Interviewer: The target is a porin family protein from Maricaulaceae, and the binder is a nanobody. Where do they meet?

Designer: At a site made of strands and nearby loops, with both hydrophobic and acidic residues. Every structure and binding outcome here is computed, not measured.

Interviewer: The target sequence is: MKTLLLASAAALVAVSGASAQEAGRFYAGAGYTYVDFDDVEFNTLNLRGGYDFNEFVALEGEVLVGLGDEDVDLGGTTADVSLDYALGAFVKGQYPVSEQVSLFARAGYAYMEAEASASGVTLSDDTDGFAYGAGAEWAFAGPNAVRVEYTRYEFEDDAEADSFGATYIRRF

The starting nanobody, numbered sequentially rather than by an antibody scheme, is: QVQLQESGGGLVQAGGSLRLSCAASGNTLLLLRVGWYRQAPGKEREFVAAISVGGTAKYADSVKGRFTISRDNAKNTVYLQMNSLKPEDTAVYYCASGFRAYWGQGTQVTVSS

Folding the sequences together gives this model.
């Protein structure tokens, strides 16, 4: 399972590199995303790639990779909980409010996998659901931009996650 | 070897109450996130309630206000208090860890009219 999802992330990166003929339509980015999921807080590295169909609409893929684990107390036993990764695919709508700043919203579908360990036992679990969010992007120097964003995830069985991210974006 | 075991099911009159228990054996990791599900004859298994590790509870609309999920980490147990029971609550009730990854064996709840 992890191998298939990593291959999907690699494919997104490869598409960005293979399409140099349409300069300025492809983009890639990396940054930090904080995720609050099921009363557990995760720090993640975000990686993303996308394609601007026009000035208003893009397709975007995203990978979150967990940075370390979190200790959770279970009545005298401590469990180490980590987010392995999350994958997302989004349609992004964007609107320039100035020459350098755009507002955007995105909606799509996400998958998340996590693990917990205690006393030499490891259990893993996954979930998926709809995700939607909004943010702003500032093109501060040529093809370079920074983006801030909030995303809500609505997973199985009324589980929810909220994320806040800051991402460097480069257009090609 | 980790297992979940449900208990507390039985026969009850409409309007009555039952308290189901879900206990973990082997390792407390099964109780990080716990959900209750139910399956009536001829129907698909459906979500009833879930509780996070921090104690945040979520409920299906059909049971809000009547059912309460809670946890006691010292006893490694999650409870489902079912009040104002209706015949349509008749089902086998299962507890599950996480998002349906690890299941108990089920306990029958029958509500007679």
């Amino acid at each position: 399972m992890k191998t298939l999802l990593l291959a999907s992330a690699a494919a997104l990166v490869a598409v960005s590199g293979a399409s140099a003929q349409e300069a300025g339509r492809f983009y890639a980015g990396a940054g930090y995303t904080y995720v609050d999921f099921d009363d557990v807080e995760f720090n993640t590295l975000n990686l993303r790639g996308g394609y601007d169909f026009n000035e208003f609409v893009a397709l975007e893929g995203e990978v979150l990779v967990g940075l370390g684990d979190e200790d959770v107390d279970l009545g005298g036993t401590t469990a180490d909980v980590s987010l392995d990764y999350a994958l997302g695919a989004f349609v992004k709508g964007q609107y320039p409010v100035s020459e350098q700043v755009s507002l955007f919203a995105r909606a799509g579908y996400a998958y998340m996998e996590a693990e917990a360990s205690a006393s030499g036992v490891t259990l893993s679990d996954d979930t998926d659901g709809f995700a939607y969010g909004a943010g702003a992007e500032w093109a501060f120097a040529g093809p370079n931009a920074v983006r801030v964003e909030y995303t809500r995830y609505e997973f199985e069985d009324d589980a929810e996650a909220d994320s806040f991210g800051a991402t460097y974006i480069r257009r090609f | 070897q980790v297992q979940l075991q449900e208990s507390g099911g039985g026969l009850v009159q409409a309007g009555g109450s039952l308290r189901l228990s879900c206990a973990a054996s082997g390792n407390t990791l099964l109780l990080l996130r716990v959900g209750w599900y139910r399956q009536a004859p001829g129907k698909e298994r459906e979500f009833v309630a879930a509780i996070s590790v921090g104690g945040t509870a979520k409920y299906a609309d059909s049971v809000k206000g009547r059912f309460t999920i809670s946890r006691d980490n010292a006893k490694n147990t999650v409870y489902l208090q079912m009040n104002s029971l209706k015949p349509e609550d008749t089902a086998v009730y299962y507890c599950a860890s996480g998002f349906r990854a690890y299941w108990g064996q089920g306990t029958q709840v029958t509500v007679s009219s």

Each variant mutates the template, our best binder so far. Is binding lower or higher after F99->R?

Designer: Lower, in the prediction. In CDR3, F99 lies against target F37, D125, T127, E156 and A159. Arginine keeps the backbone hydrogen bond to target D125 but packs only against target D126 and T127. The flat ring probably fits this surface better, despite the acids nearby.

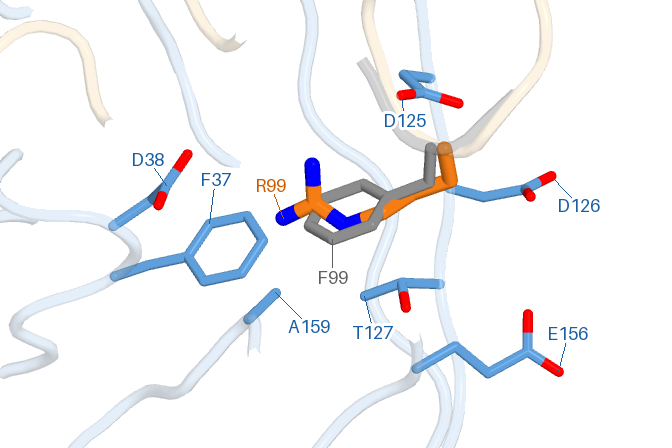
F99->R, with the old side chain gray, the new one orange, and target residues including F37, D125 and T127 blue. Throughout, dashed lines are the polar contacts of just the one model drawn; the text counts only contacts that most of the models share.

Interviewer: What do N27->I, G98->F and F99->R together do to the interaction?

Designer: They are predicted to loosen it. In CDR1, I27 loses asparagine's hydrogen bond to the backbone of target A118. In CDR3, F98 adds packing around target A116 and L123, while R99 forms a salt bridge with target D125 but gives up the backbone bond. The gains apparently don't cover the losses.

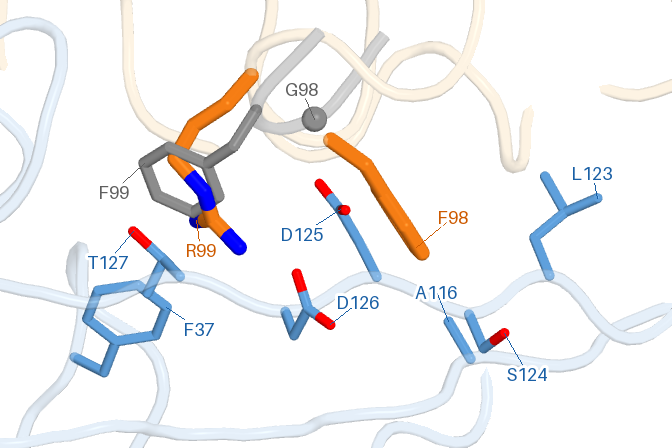
F99->R and G98->F beside target F37, A116, L123 and D125.

Interviewer: So if I introduce G54->D, does binding go down?

Designer: Yes, predicted binding drops. This CDR2 glycine only grazes target D39. Aspartate puts a negative charge beside that acid, and binder S52 loses its hydrogen bond to it. Repulsion is the likely cause.

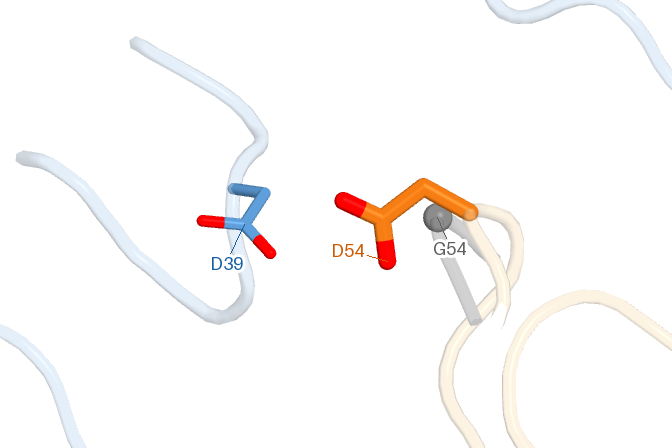
G54->D beside target D39.

Interviewer: Would R33->S, R100->G and Y102->M be a step backward?

Designer: Yes, predicted binding worsens greatly. In the template, R33 in CDR1 and R100 in CDR3 form salt bridges with target D38 and D157 respectively, and Y102 rests on target L123. The variant can't be placed reliably, so its contacts are unknown. Removing positive charges that face acids plausibly contributes.

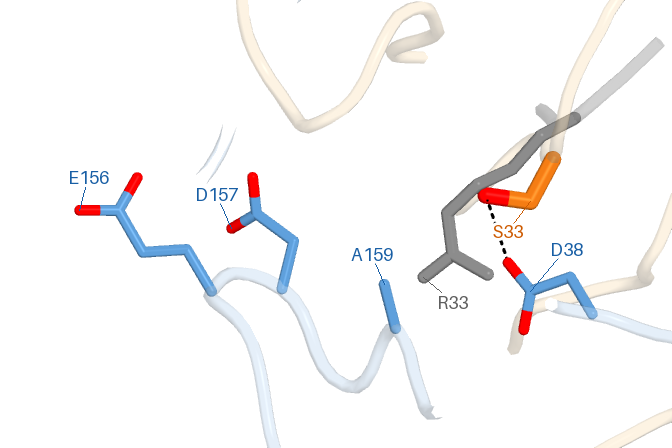
R33->S with target D38, E156, D157 and A159.

Interviewer: If the binder carried L30->S, G54->S and Y102->F, would binding get stronger?

Designer: No, it is expected to weaken. In CDR1, residue 30 trades target L123 for target L74. Binder S54 gains a hydrogen bond to target D39, while F102 loses one to the backbone of target S124. Neighbouring CDR1 residues also lose hydrophobic contacts, which may matter, but no single mutation can be blamed.

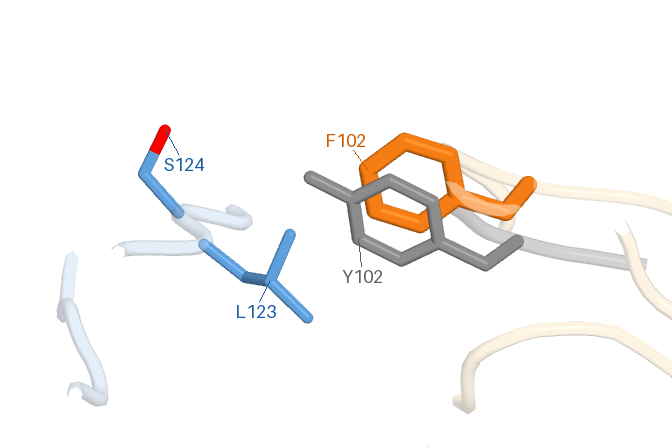
Y102->F beside target L123 and S124.

Interviewer: Is binding lower or higher after A101->K?

Designer: Higher, by the prediction, so this becomes the template. The CDR3 alanine hardly reaches target S124 and D125. Lysine lies along both and hydrogen-bonds to that serine's backbone and side chain. Its reach and hydrogen-bonding tip probably explain the gain, as no salt bridge appears.

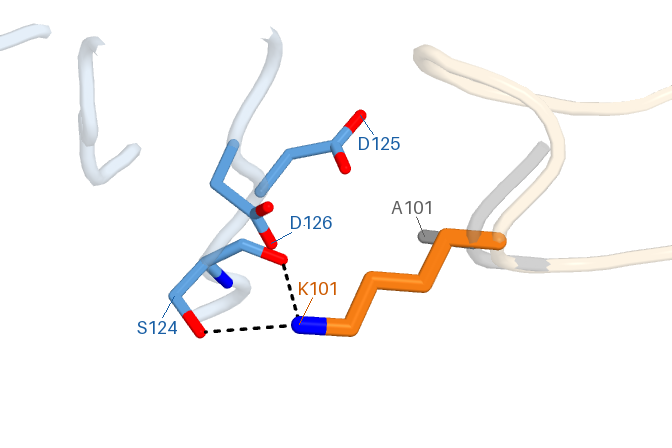
A101->K beside target S124, D125 and D126.

Interviewer: Tell me what T28->I, T56->I and K101->S do to the interaction.

Designer: They loosen it sharply in the model. In CDR1, I28 settles against target L74, and in CDR2, I56 replaces a hydrogen bond to target D39 with packing. Binder S101 bonds to target D125 but loses lysine's hold on target S124. Shortening that side chain may be part of the cost.

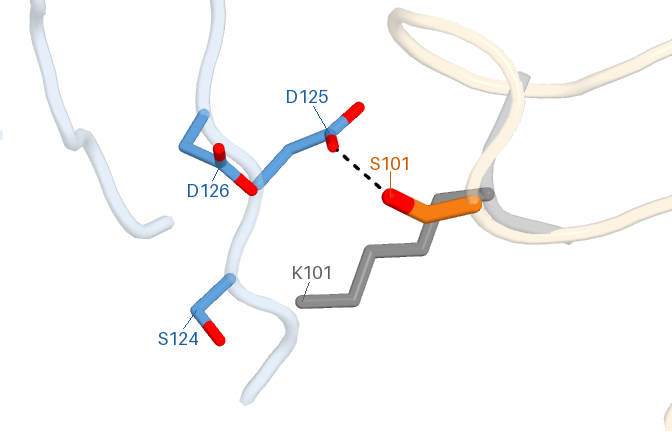
K101->S beside target S124, D125 and D126.

Interviewer: If I introduce S52->L, V53->L and T56->I, does binding go down?

Designer: Yes, it is predicted to drop. These CDR2 mutations remove the hydrogen bonds from binder S52 and T56 to target D39, and residue 53 moves from target V72 to target V81. CDR1 loses some packing too, so the bulkier loop may seat the binder less well.

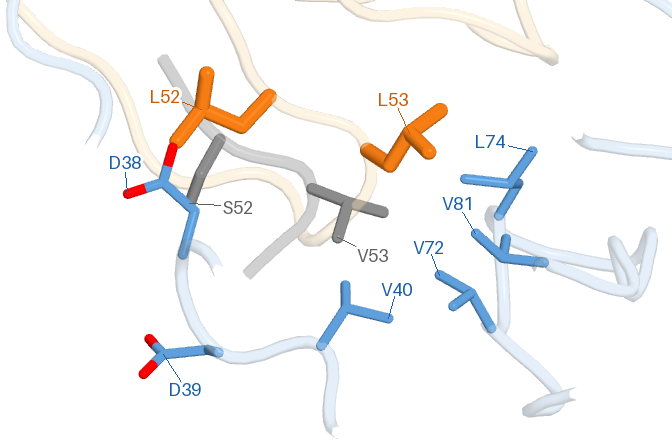
V53->L and S52->L with target D38, D39, V72 and V81.

Interviewer: Would Y102->F alone be a step backward?

Designer: No, the prediction is more like standing still, and the template keeps tyrosine. Phenylalanine still covers target L123 but has no hydroxyl to bond to the backbone of target S124. That bond seems to contribute little here.

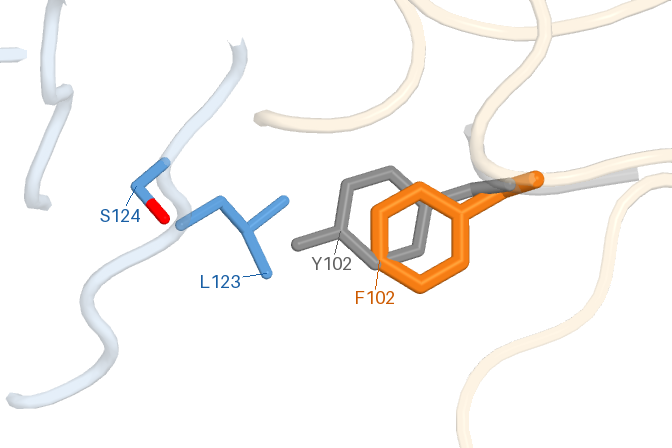
Y102->F next to target L123 and S124.

Interviewer: With L30->S, S52->A and T56->I, would binding get stronger?

Designer: Yes, it is predicted to strengthen, and all three enter the template. Binder A52 and I56 give up hydrogen bonds to target D39, but both sit against target D38, and isoleucine also against target D39. Binder S30 lets go of target L123. The pose shifts, bringing binder L31 onto target A116 and V121 as binder L29 withdraws from target A116 through A118. Since L30->S and T56->I also occur in losing variants, the benefit may depend on the combination.

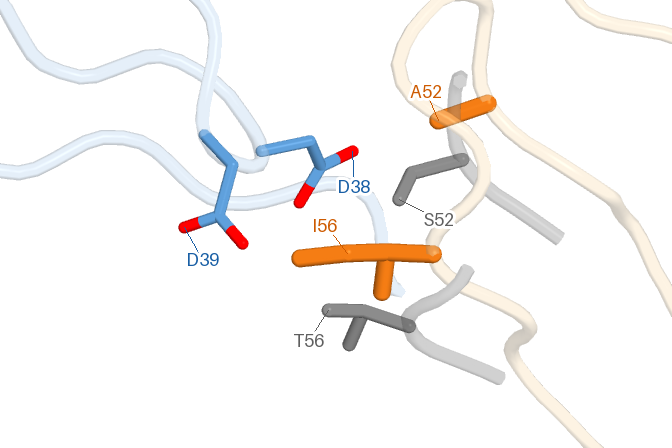
S52->A and T56->I beside target D38 and D39.

Interviewer: Is binding lower or higher after A52->K?

Designer: Much lower, as modelled. Lysine keeps alanine's contact with target D38 and adds a salt bridge to target E160. But the binder shifts, and its L31 leaves target A116 and V121. A long side chain here probably disturbs the fit by more than a salt bridge repays.

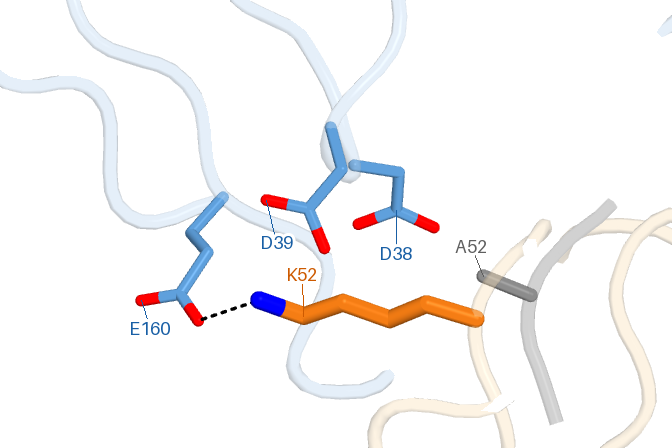
A52->K with target D38, D39 and E160.

Interviewer: What do K58->R, R100->Y and K101->H do to the interaction?

Designer: They are predicted to loosen it greatly. In CDR2, R58 keeps lysine's salt bridges and adds one to target D39, but loses the bond to the backbone of target D158. Binder Y100 swaps a salt bridge with target D157 for a hydrogen bond and packing, and H101 leaves target S124 for target D125 and D126. The pose shifts too, again costing binder L31 contacts. Any of these losses could contribute.

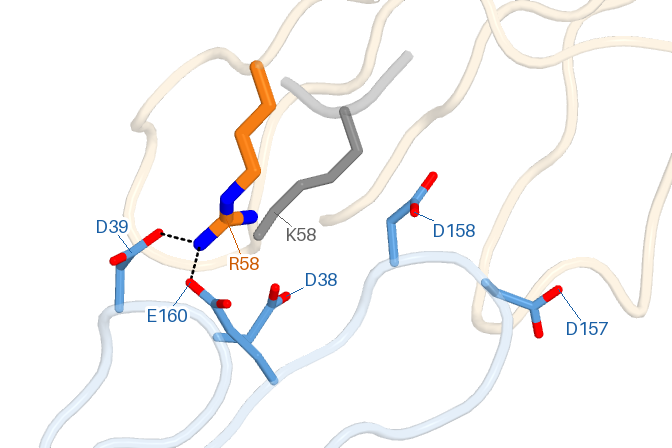
K58->R among target D38, D39, D158 and E160.

Interviewer: So if I introduce A52->E, V53->A and F99->Y, does binding go down?

Designer: Yes, computed binding falls. Binder E52 brings a like charge close to target D38, residue 53 remains on the fringe, and Y99 loses the ring's packing against target D125 and E156. Repulsion is a plausible contributor, alongside a shift that pulls binder L31 off target A116 and V121.

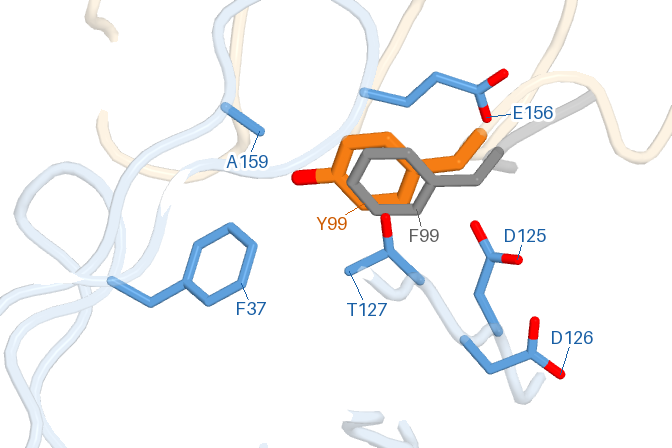
F99->Y with target F37, D125, T127, E156 and A159.

Interviewer: Would L32->I, R33->K and K58->Y set the binder back?

Designer: Yes, a long way, according to the prediction. In the template, L32 touches target L123, R33 pairs with target D38, and K58 with target D38 and E160. No dependable pose emerges for the variant. Tyrosine removes a charge, and lysine may not reproduce arginine's hydrogen bonding, but those explanations remain guesses.

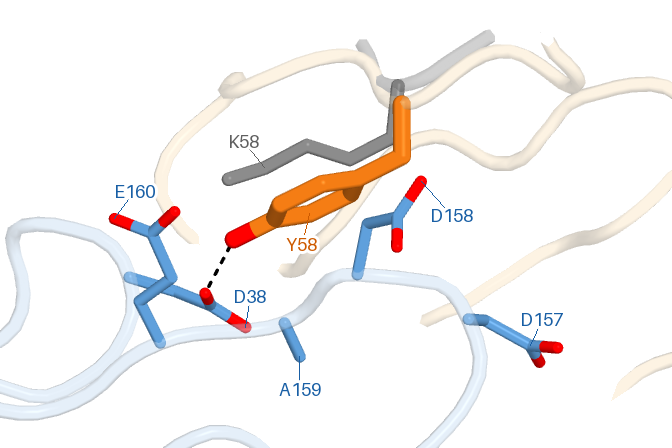
K58->Y with target D38, D158 and E160.

Interviewer: If the binder carried T28->V, L31->I and R33->I, would binding get stronger?

Designer: No, it is expected to weaken greatly. The template's T28 touches target L123, and its L31 spans the patch around target A116, V121 and L123. The variant's placement is too uncertain to read contacts from, though isoleucine cannot replace arginine's salt bridge to target D38.

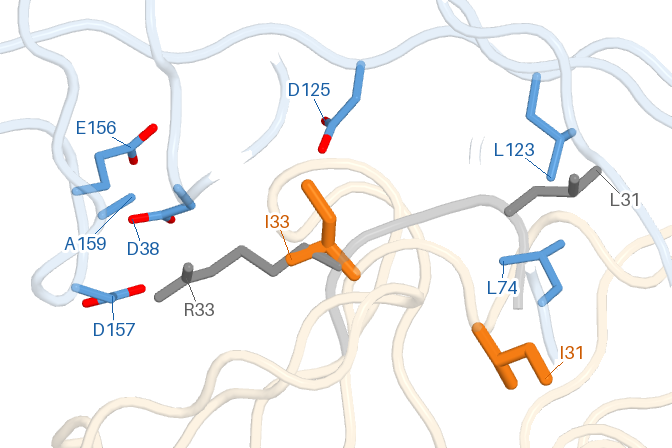
L31->I and R33->I, overlaid on the template's pose, with target D38, L123 and D157.

Interviewer: Is binding lower or higher after T28->I, V53->I and I56->T?

Designer: Far lower, in the prediction. Binder residue 28 moves from target L123 to target L74. Binder I53 gains packing and a backbone bond to target D38, and T56 regains hydrogen bonding to target D39. Meanwhile binder L31 loses target V121 and L123, and binder K58 its salt bridge to target D38. Those losses may outweigh the new bonds.

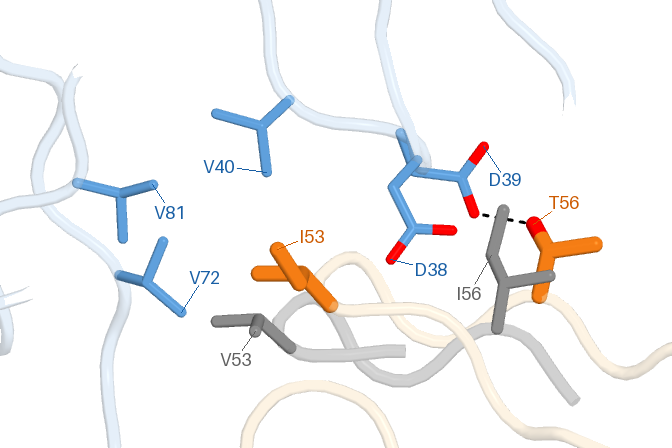
V53->I and I56->T with target D38, D39, V40 and V72.

Interviewer: Which design comes out best overall?

Designer: The one carrying L30->S, S52->A, T56->I and A101->K. It is predicted to bind far better than the start, with moderate confidence in its interface.

Its sequence is: QVQLQESGGGLVQAGGSLRLSCAASGNTLSLLRVGWYRQAPGKEREFVAAIAVGGIAKYADSVKGRFTISRDNAKNTVYLQMNSLKPEDTAVYYCASGFRKYWGQGTQVTVSS

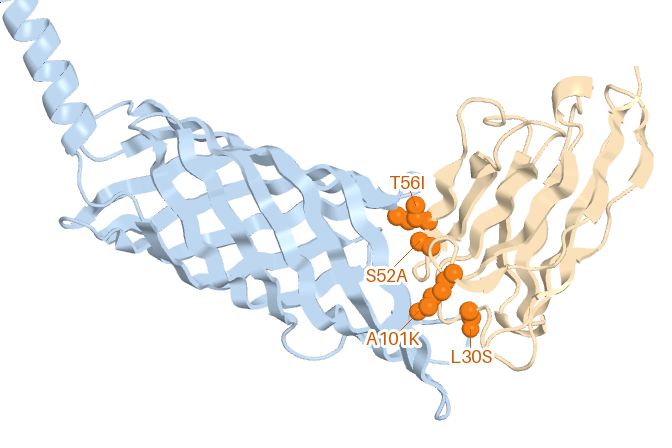
The final complex, with the target pale blue, the binder pale orange, and side chains that differ from the start as orange spheres.

Interviewer: What does this target want from a binder?

Designer: The predictions favor hydrophobic cover on the strands and positive charges facing the acids. Binder L31 covers the patch around target V121 and L123, and F99 supplies a ring against target F37 and T127. Binder R33, K58 and R100 meet the cluster of target D38, D157 and E160. Every variant replacing one of those three fares much worse, though always alongside other mutations. The predictions also favor lysine at binder position 101, reaching target S124, and a small alanine at 52 combined with serine at 30 and isoleucine at 56.

They disfavor acids beside target D38 or D39, long side chains at binder position 52, and arginine in place of F99. An added salt bridge or hydrogen bond appears to be a poor trade when it costs the binder its L31 packing.